Substitutions in a nanobody against a winged helix-turn-helix regulator

The site on this winged helix-turn-helix transcriptional regulator from Pseudonocardiales posed a mixed chemical problem. Nonpolar side chains and exposed backbone lay among acidic and basic residues, so a binder had to cover greasy surface while accommodating the charges around it. All structures and binding outcomes here came from computer predictions, and none was measured.

Target sequence, possibly a single domain of the protein: MELQLDGHRLLVRGTPVHLPHKEFVILRQLMENAGRVVTRRELLDNAWGPDRTDARNYLEVHIRRLRTKIESNVDQPTRIRTVRGVGYVFDLPQDD

Starting nanobody: EVQLVESGGGLVQPGGSLRLSCAASGSISRINAMAWYRQAPGKGRELVAGITSRGSTSYADSVKGRFTISRDNAKNTLYLQMNSLRPEDTAVYYCAFLIDNEATRTIRFYWGQGTLVTVSS

Modelled complex:
């Protein structure tokens, strides 16, 4: 998996997938912090700016859209993992 | 282009020790995470140990207490100290770096070519 920063393009096993702006920003922040849980507030602030009162629904939708693009099984994610009550983490893959 | 080269593999008796090294060369802007993987014959590649950019470590259950991951950031080098080796540790060991590369404007994993570890009497 490769994230191309200039075109907001993701390569999944060599196949290009376009990322809308918010999905790109979220994935970039997660990959920059690989292995560390990024809180919902951190992700919301970076993608939508501070002081957004009800952006939580936006985050969960964008995470699901990302998972459909990068996970083999959306219901058992191995790349973008939810940490309940805290946020999300980009995990080191358990297999190739 | 970034290149990763593993070394330190070889043949060792059960109970023995080996230290693997992985040196990164090329234009490296930021390394976001580093890991060791292994692939035994006829099996998939599995994560053995990882270390984050902040130094947090993680280990597969099968190697906890026997293996230690470490790094030298000044040399862009990753290490795996393997103690109390068992026949089931026999595999090709690969290093992987998740690199935010400013020259190519990409974030991706880079992989070494692997080093063979054989644990046998």
């Amino acid at each position: 998996m490769e994230l191309q920063l200039d075109g907001h393009r993701l390569l999944v096993r060599g196949t290009p997938v376009h990322l809308p702006h918010k999905e790109f920003v979220i994935l970039r922040q997660l990959m920059e912090n690989a292995g560390r849980v990024v809180t919902r507030r951190e992700l919301l602030d970076n993608a939508w700016g501070p002081d957004r009162t009800d952006a939580r629904n936006y985050l969960e939708v964008h995470i699901r859209r990302l998972r459909t693009k990068i996970e083999s099984n959306v219901d058992q994610p191995t790349r973008i993992r939810t940490v309940r009550g805290v946020g999300y983490v980009f995990d080191l893959p358990q297999d190739d | 282009e970034v290149q990763l080269v593993e070394s330190g593999g070889g043949l060792v008796q059960p109970g023995g020790s080996l230290r693997l090294s992985c040196a990164a060369s090329g234009s490296i802007s930021r390394i976001n995470a580093m890991a060791w993987y292994r692939q035994a014959p006829g099996k998939g590649r599995e994560l053995v140990a990882g270390i984050t950019s902040r130094g947090s470590t993680s280990y597969a259950d099968s190697v906890k207490g026997r293996f230690t991951i470490s790094r030298d950031n000044a040399k862009n080098t990753l290490y795996l100290q393997m103690n109390s080796l068992r026949p089931e540790d026999t595999a090709v060991y690969y290093c992987a770096f998740l690199i935010d590369n400013e020259a190519t404007r990409t974030i991706r994993f880079y992989w070494g070519q692997g080093t063979l570890v054989t644990v046998s009497s």

Residues are numbered sequentially along each chain, without an antibody numbering scheme. Each design was made from the reference, meaning the best design up to that point, and compared with it. The starting nanobody was the first reference.

Design 1. Checked in silico, Leu98Pro looked like a large downgrade. The binder's Leu98, in CDR3, had rested against the target's Phe90, and with proline no reliable bound arrangement emerged. Proline restricts the backbone and lacks an amide hydrogen, so it may have distorted the base of the loop.

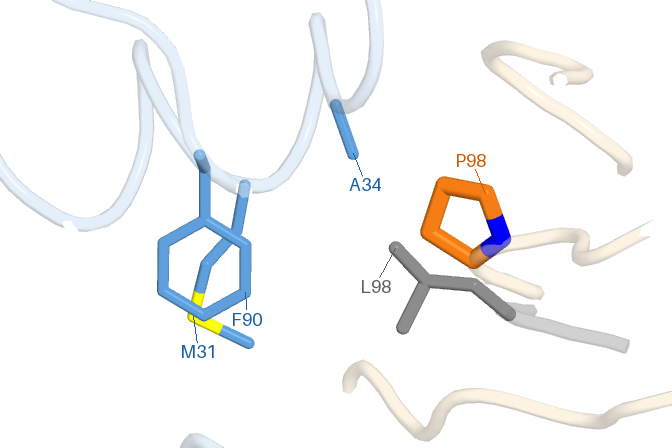
Leu98Pro near the target's Met31, Ala34 and Phe90, with the old side chain gray, the new one orange and target residues blue. Throughout, dashed lines are the polar contacts of just the one model drawn; the text goes by what most predictions agree on, which may be fewer bonds.

Design 2. With Arg105Gly in place, the binder was predicted to bind worse. This CDR3 arginine had touched the target's Leu5 and Asp6 and formed a salt bridge with Asp6. Glycine kept only the backbone hydrogen bond to Leu5, and the binder's Thr106 lost contact with the target's Gln4. The arginine's contacts apparently outweighed any repulsion from the target's nearby Arg28.

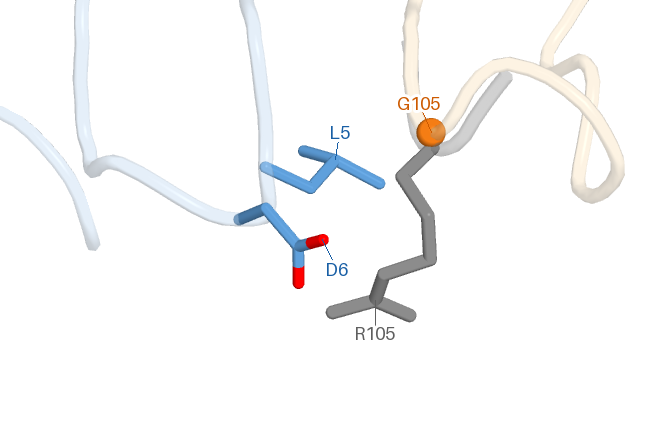
Arg105Gly with the target's Leu5 and Asp6.

Design 3. Thr106Asp was expected to come out level with the reference. Threonine, in CDR3, had lain against the target's Glu2 and Gln4. Aspartate gave up that packing and put a negative charge near Glu2, which suggested that the threonine's contacts contributed little.

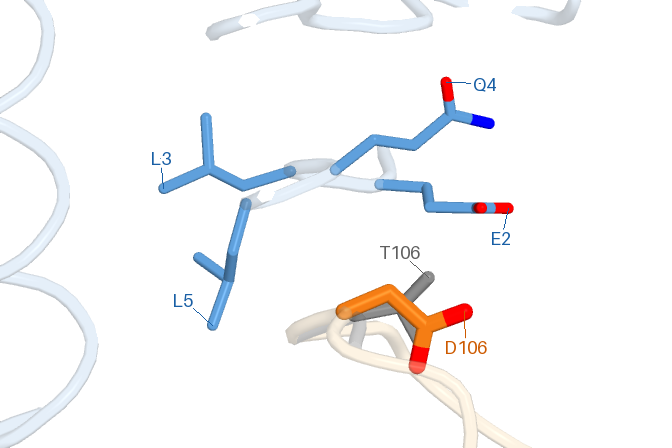
Thr106Asp with the target's Glu2, Leu3, Gln4 and Leu5.

Design 4. In predicted binding, Asn32Leu made the binder superior to the reference. The CDR1 asparagine had hydrogen-bonded to the backbone of the target's Met31 and touched its Glu32. Leucine kept only the Glu32 contact, while the binder's Leu98 lost touch with the target's Phe90. These losses did not explain the gain. This design became the reference.

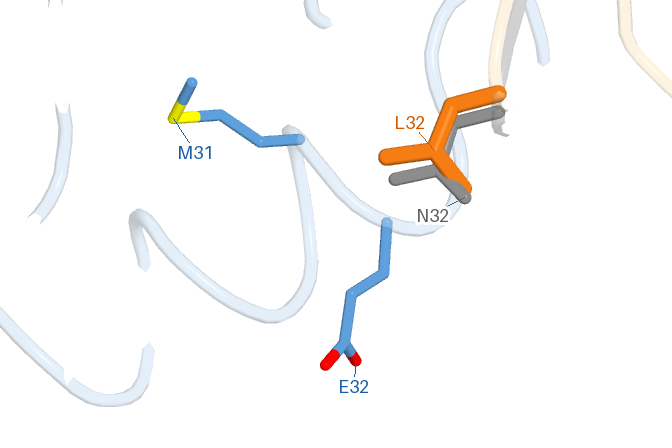
Asn32Leu with the target's Met31 and Glu32.

Design 5. When introduced, Phe109Trp impaired predicted binding. In the reference, this CDR3 phenylalanine sat against the target's Phe90, Leu92 and Pro93. Tryptophan lost Phe90, and the backbone hydrogen bond between the binder's framework Leu47 and the target's Gln94 disappeared. The larger ring may have fitted this nonpolar patch poorly.

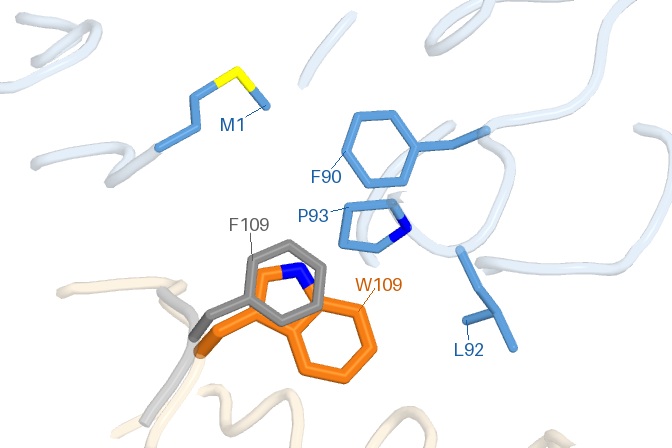
Phe109Trp with the target's Met1, Phe90, Leu92 and Pro93.

Design 6. Thr106Tyr looked like a downgrade in the calculations. Tyrosine touched the target's Glu2 and Gln4 just as threonine had, so the contacts offered no explanation. A bulky ring may simply have been awkward beside this target strand.

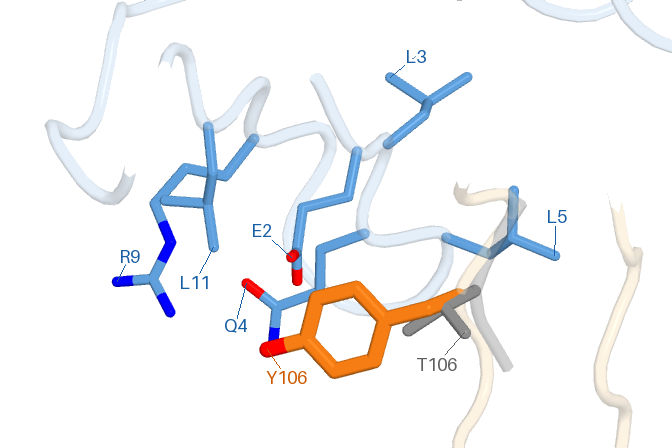
Thr106Tyr with the target's Glu2, Leu3, Gln4, Leu5, Arg9 and Leu11.

Design 7. Carrying Thr106His, the binder plausibly bound worse, according to the prediction. Histidine retained threonine's contacts with the target's Glu2 and Gln4 and even added a hydrogen bond to Glu2. As with tyrosine, ring size was a possible cause, and an extra hydrogen bond was no guarantee of improvement.

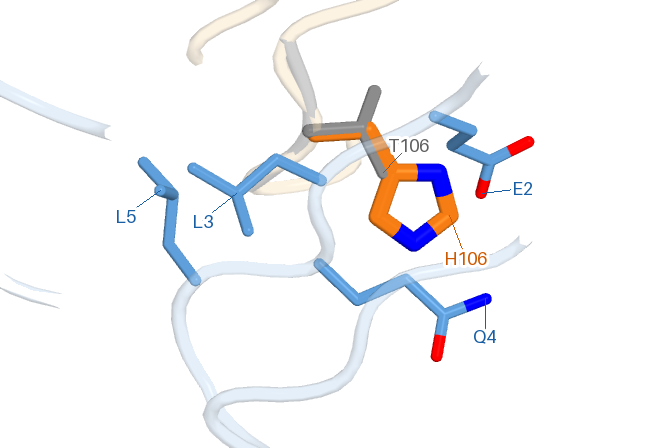
Thr106His with the target's Glu2, Leu3, Gln4 and Leu5.

Design 8. Thr106Ser was predicted to finish even with the reference. Serine still touched the target's Glu2 but no longer reached Gln4. Across the variants at this position, small size seemed to matter more than charge or any particular contact.

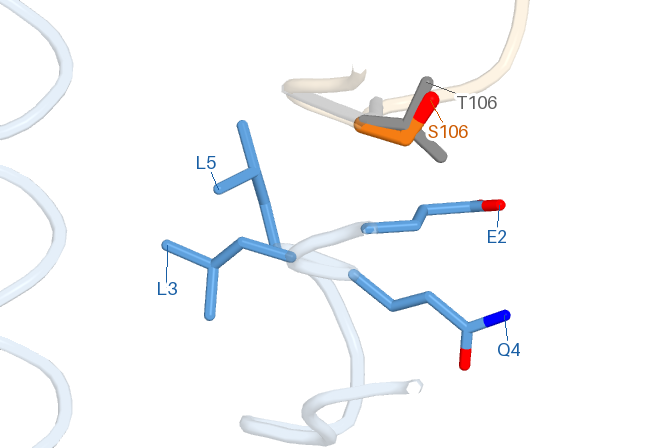
Thr106Ser with the target's Glu2, Leu3, Gln4 and Leu5.

Design 9. Ile107Ala left the binder far inferior to the reference in modelled binding. This CDR3 isoleucine had nestled among the target's Leu3, Leu5 and Met31 while its backbone hydrogen-bonded to Leu3. With alanine, the complex could not be modelled with confidence. A methyl group probably could not fill the space of what appeared to be a hydrophobic anchor.

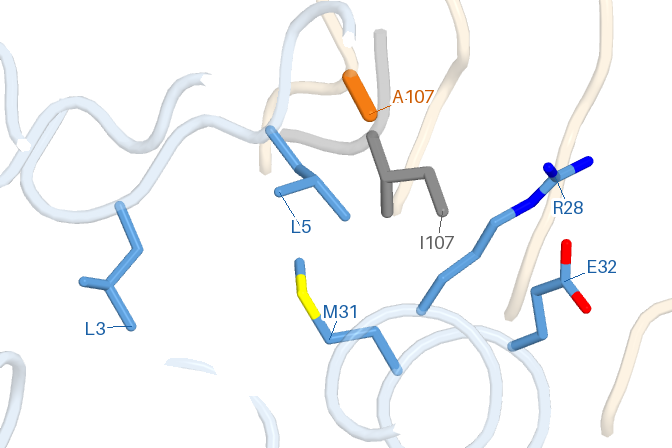
Ile107Ala with the target's Leu3, Leu5, Arg28, Met31 and Glu32.

Design 10. Introducing Arg54Ala had essentially no effect on predicted binding. The CDR2 arginine had leaned on the target's Arg36, bringing positive charges together, whereas alanine made no lasting contact. Lost packing and relieved repulsion may have cancelled, or neither mattered much.

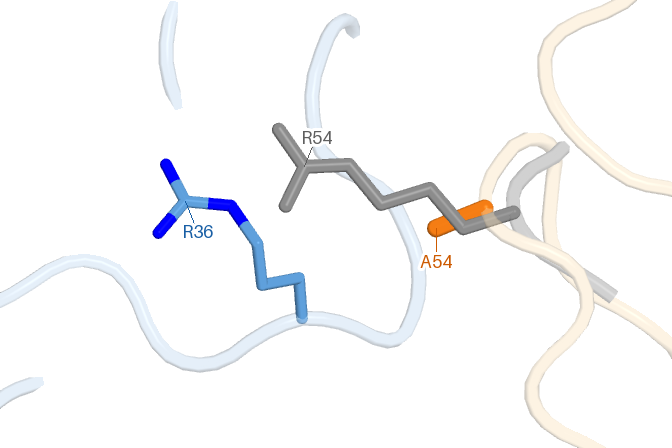
Arg54Ala with the target's Arg36.

Design 11. Assessed computationally, Phe109Tyr appeared to be a step down. Tyrosine kept phenylalanine's contact with the target's Pro93 but lost Phe90 and Leu92, and the binder's Leu47 again lost its backbone hydrogen bond to the target's Gln94. The hydroxyl added length and polarity, either of which could have displaced the ring.

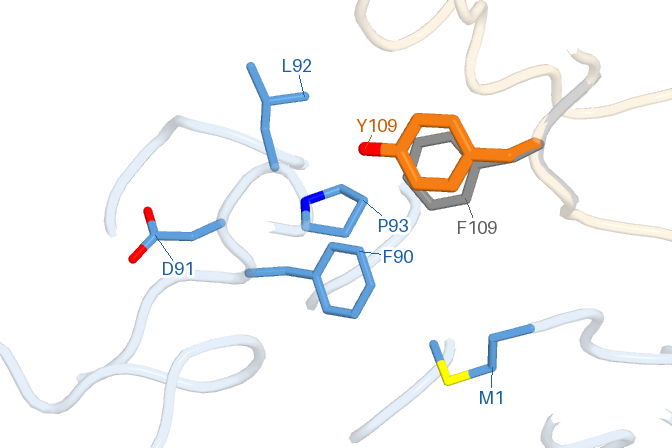
Phe109Tyr with the target's Met1, Phe90, Asp91, Leu92 and Pro93.

Design 12. With Phe109Met, the binder was expected to bind better. Of phenylalanine's target partners, methionine kept only Leu92, but the binder's Ala33 and Leu98 now reached that leucine too. The binder's Arg108 lost its salt bridge to the target's Glu2. Unlike the rigid rings, a slim, flexible side chain may have let its neighbors close around Leu92. This design became the reference, carrying Asn32Leu+Phe109Met.

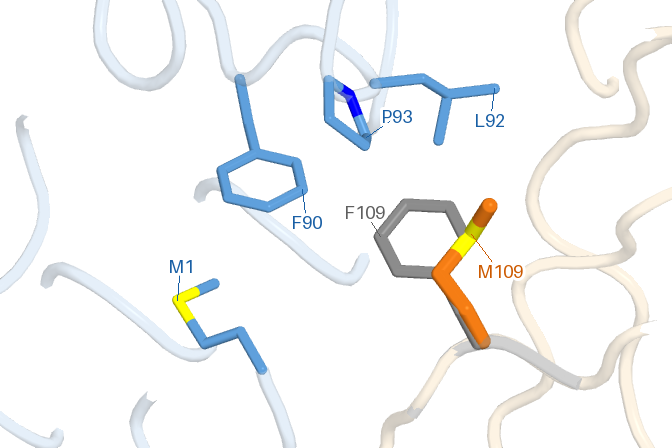
Phe109Met with the target's Met1, Phe90, Leu92 and Pro93.

Design 13. Thr52Ile was predicted to fall behind the reference. Both residues at this CDR2 position touched the target's Gly35. Elsewhere, the binder's Leu98 and framework Arg45 lost packing against the target's Leu92 and Asp96, respectively, although Arg108 regained its salt bridge. The larger side chain may have nudged the binder out of position.

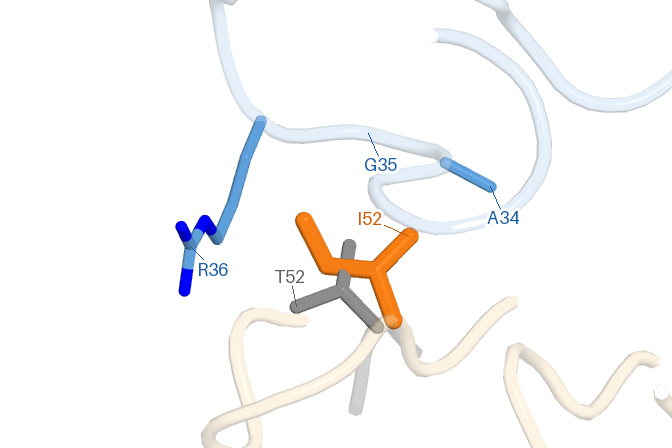
Thr52Ile with the target's Ala34, Gly35 and Arg36.

Design 14. For computed binding, Arg108Glu made the binder inferior to the reference. The CDR3 arginine had lain against the target's Glu2. Glutamate kept that contact but placed acid beside acid, so repulsion was the likely cost, even though the reference had no salt bridge here to lose.

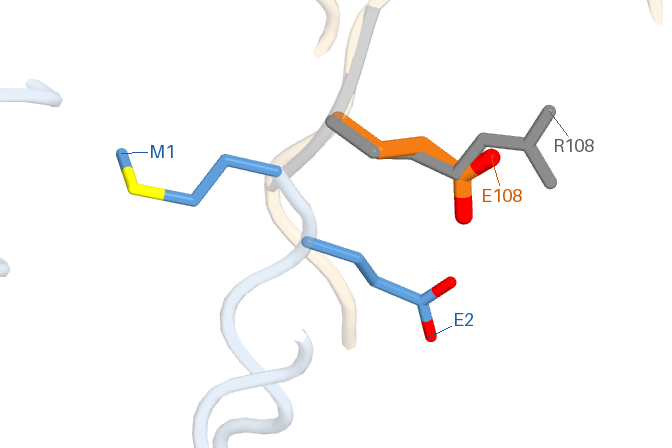
Arg108Glu with the target's Met1 and Glu2.

Design 15. Once introduced, Ala33Tyr severely impaired predicted binding. Alanine, in CDR1, had touched the target's Leu92, and tyrosine added Ala34 and Gly35. The binder's Met109 reached the target's Pro93 and Arg108 regained its salt bridge, but Arg45 lost its backbone hydrogen bond, packing and salt bridge with the target's Asp96. The ring probably acted as a wedge, shifting the framework away from the target's tail.

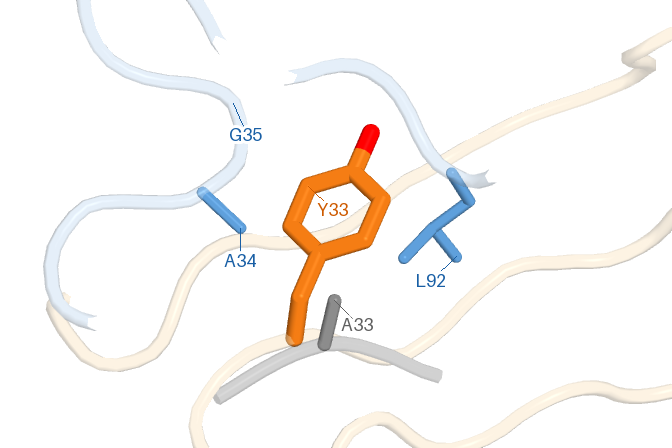
Ala33Tyr with the target's Ala34, Gly35 and Leu92.

Design 16. In silico, Leu32Ser looked like a wash. Serine kept leucine's contact with the target's Glu32 and added hydrogen bonds to the backbone of Met31 and Glu32. The binder's Leu98 regained the target's Phe90 and Arg108 its salt bridge, while Arg45 lost packing against the target's Asp96. Since a small polar residue matched leucine, hydrophobicity alone seemed unlikely to explain the earlier gain over asparagine.

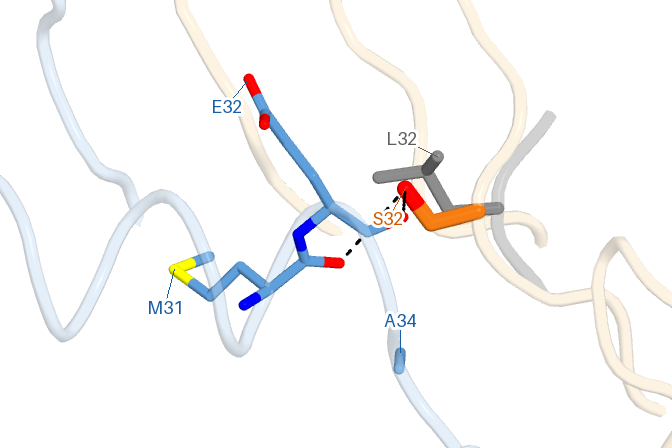
Leu32Ser with the target's Met31, Glu32 and Ala34.

Design 17. With Ala33Gly in place, the binder was predicted to bind less well. Glycine lost alanine's contact with the target's Leu92, and the binder's Arg45 lost its packing and salt bridge with the target's Asp96. Restoring Arg108's salt bridge and separating the binder's Arg105 from the target's Arg28 did not compensate. Taken with the tyrosine result, this suggested a space suited to a methyl group.

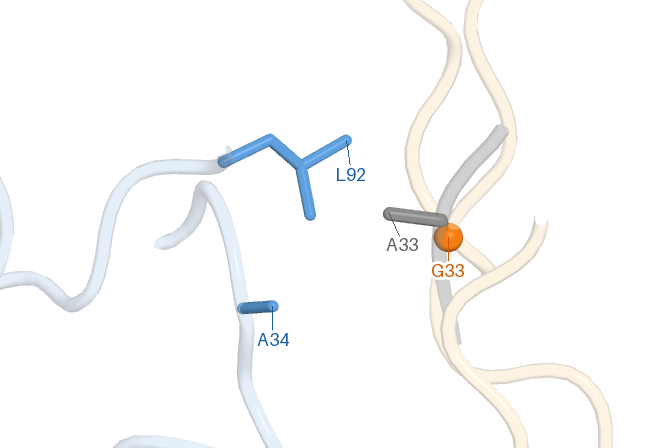
Ala33Gly with the target's Ala34 and Leu92.

The best design overall was design 12, Asn32Leu+Phe109Met. It had a confidently modelled interface and was predicted to bind far better than the starting nanobody.

Final sequence: EVQLVESGGGLVQPGGSLRLSCAASGSISRILAMAWYRQAPGKGRELVAGITSRGSTSYADSVKGRFTISRDNAKNTLYLQMNSLRPEDTAVYYCAFLIDNEATRTIRMYWGQGTLVTVSS

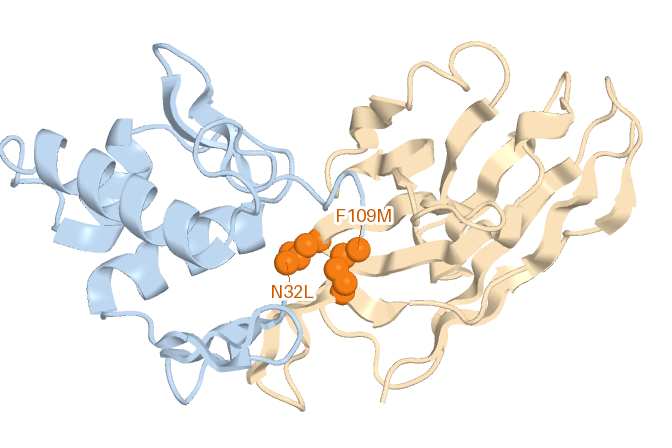
The final complex, with the target pale blue, the binder pale orange and side chains that differ from the start as orange spheres.

The predictions favored a binder anchored by CDR3, with backbone hydrogen bonds to the target's Leu3 and Leu5. They favored a substantial hydrophobic side chain such as isoleucine at binder position 107, arginine at 105 beside the target's Asp6, and arginine over an acid at 108 beside the target's Glu2. Around the target's Leu92, they favored a snug nonpolar cluster of flexible Met109, Leu98 and small Ala33. The binder's framework Tyr37, Arg45 and Leu47 held the target's tail in the model, though they were never substituted.

There was more latitude at binder position 32 (leucine or serine), 54 (arginine or alanine) and 106 (threonine, serine or aspartate). The predictions disfavored rings at 33, 106 and 109, glycine at 33 or 105, proline at 98, alanine at 107 and isoleucine at 52. Overall, they favored side chains sized to their space over those that merely added contacts.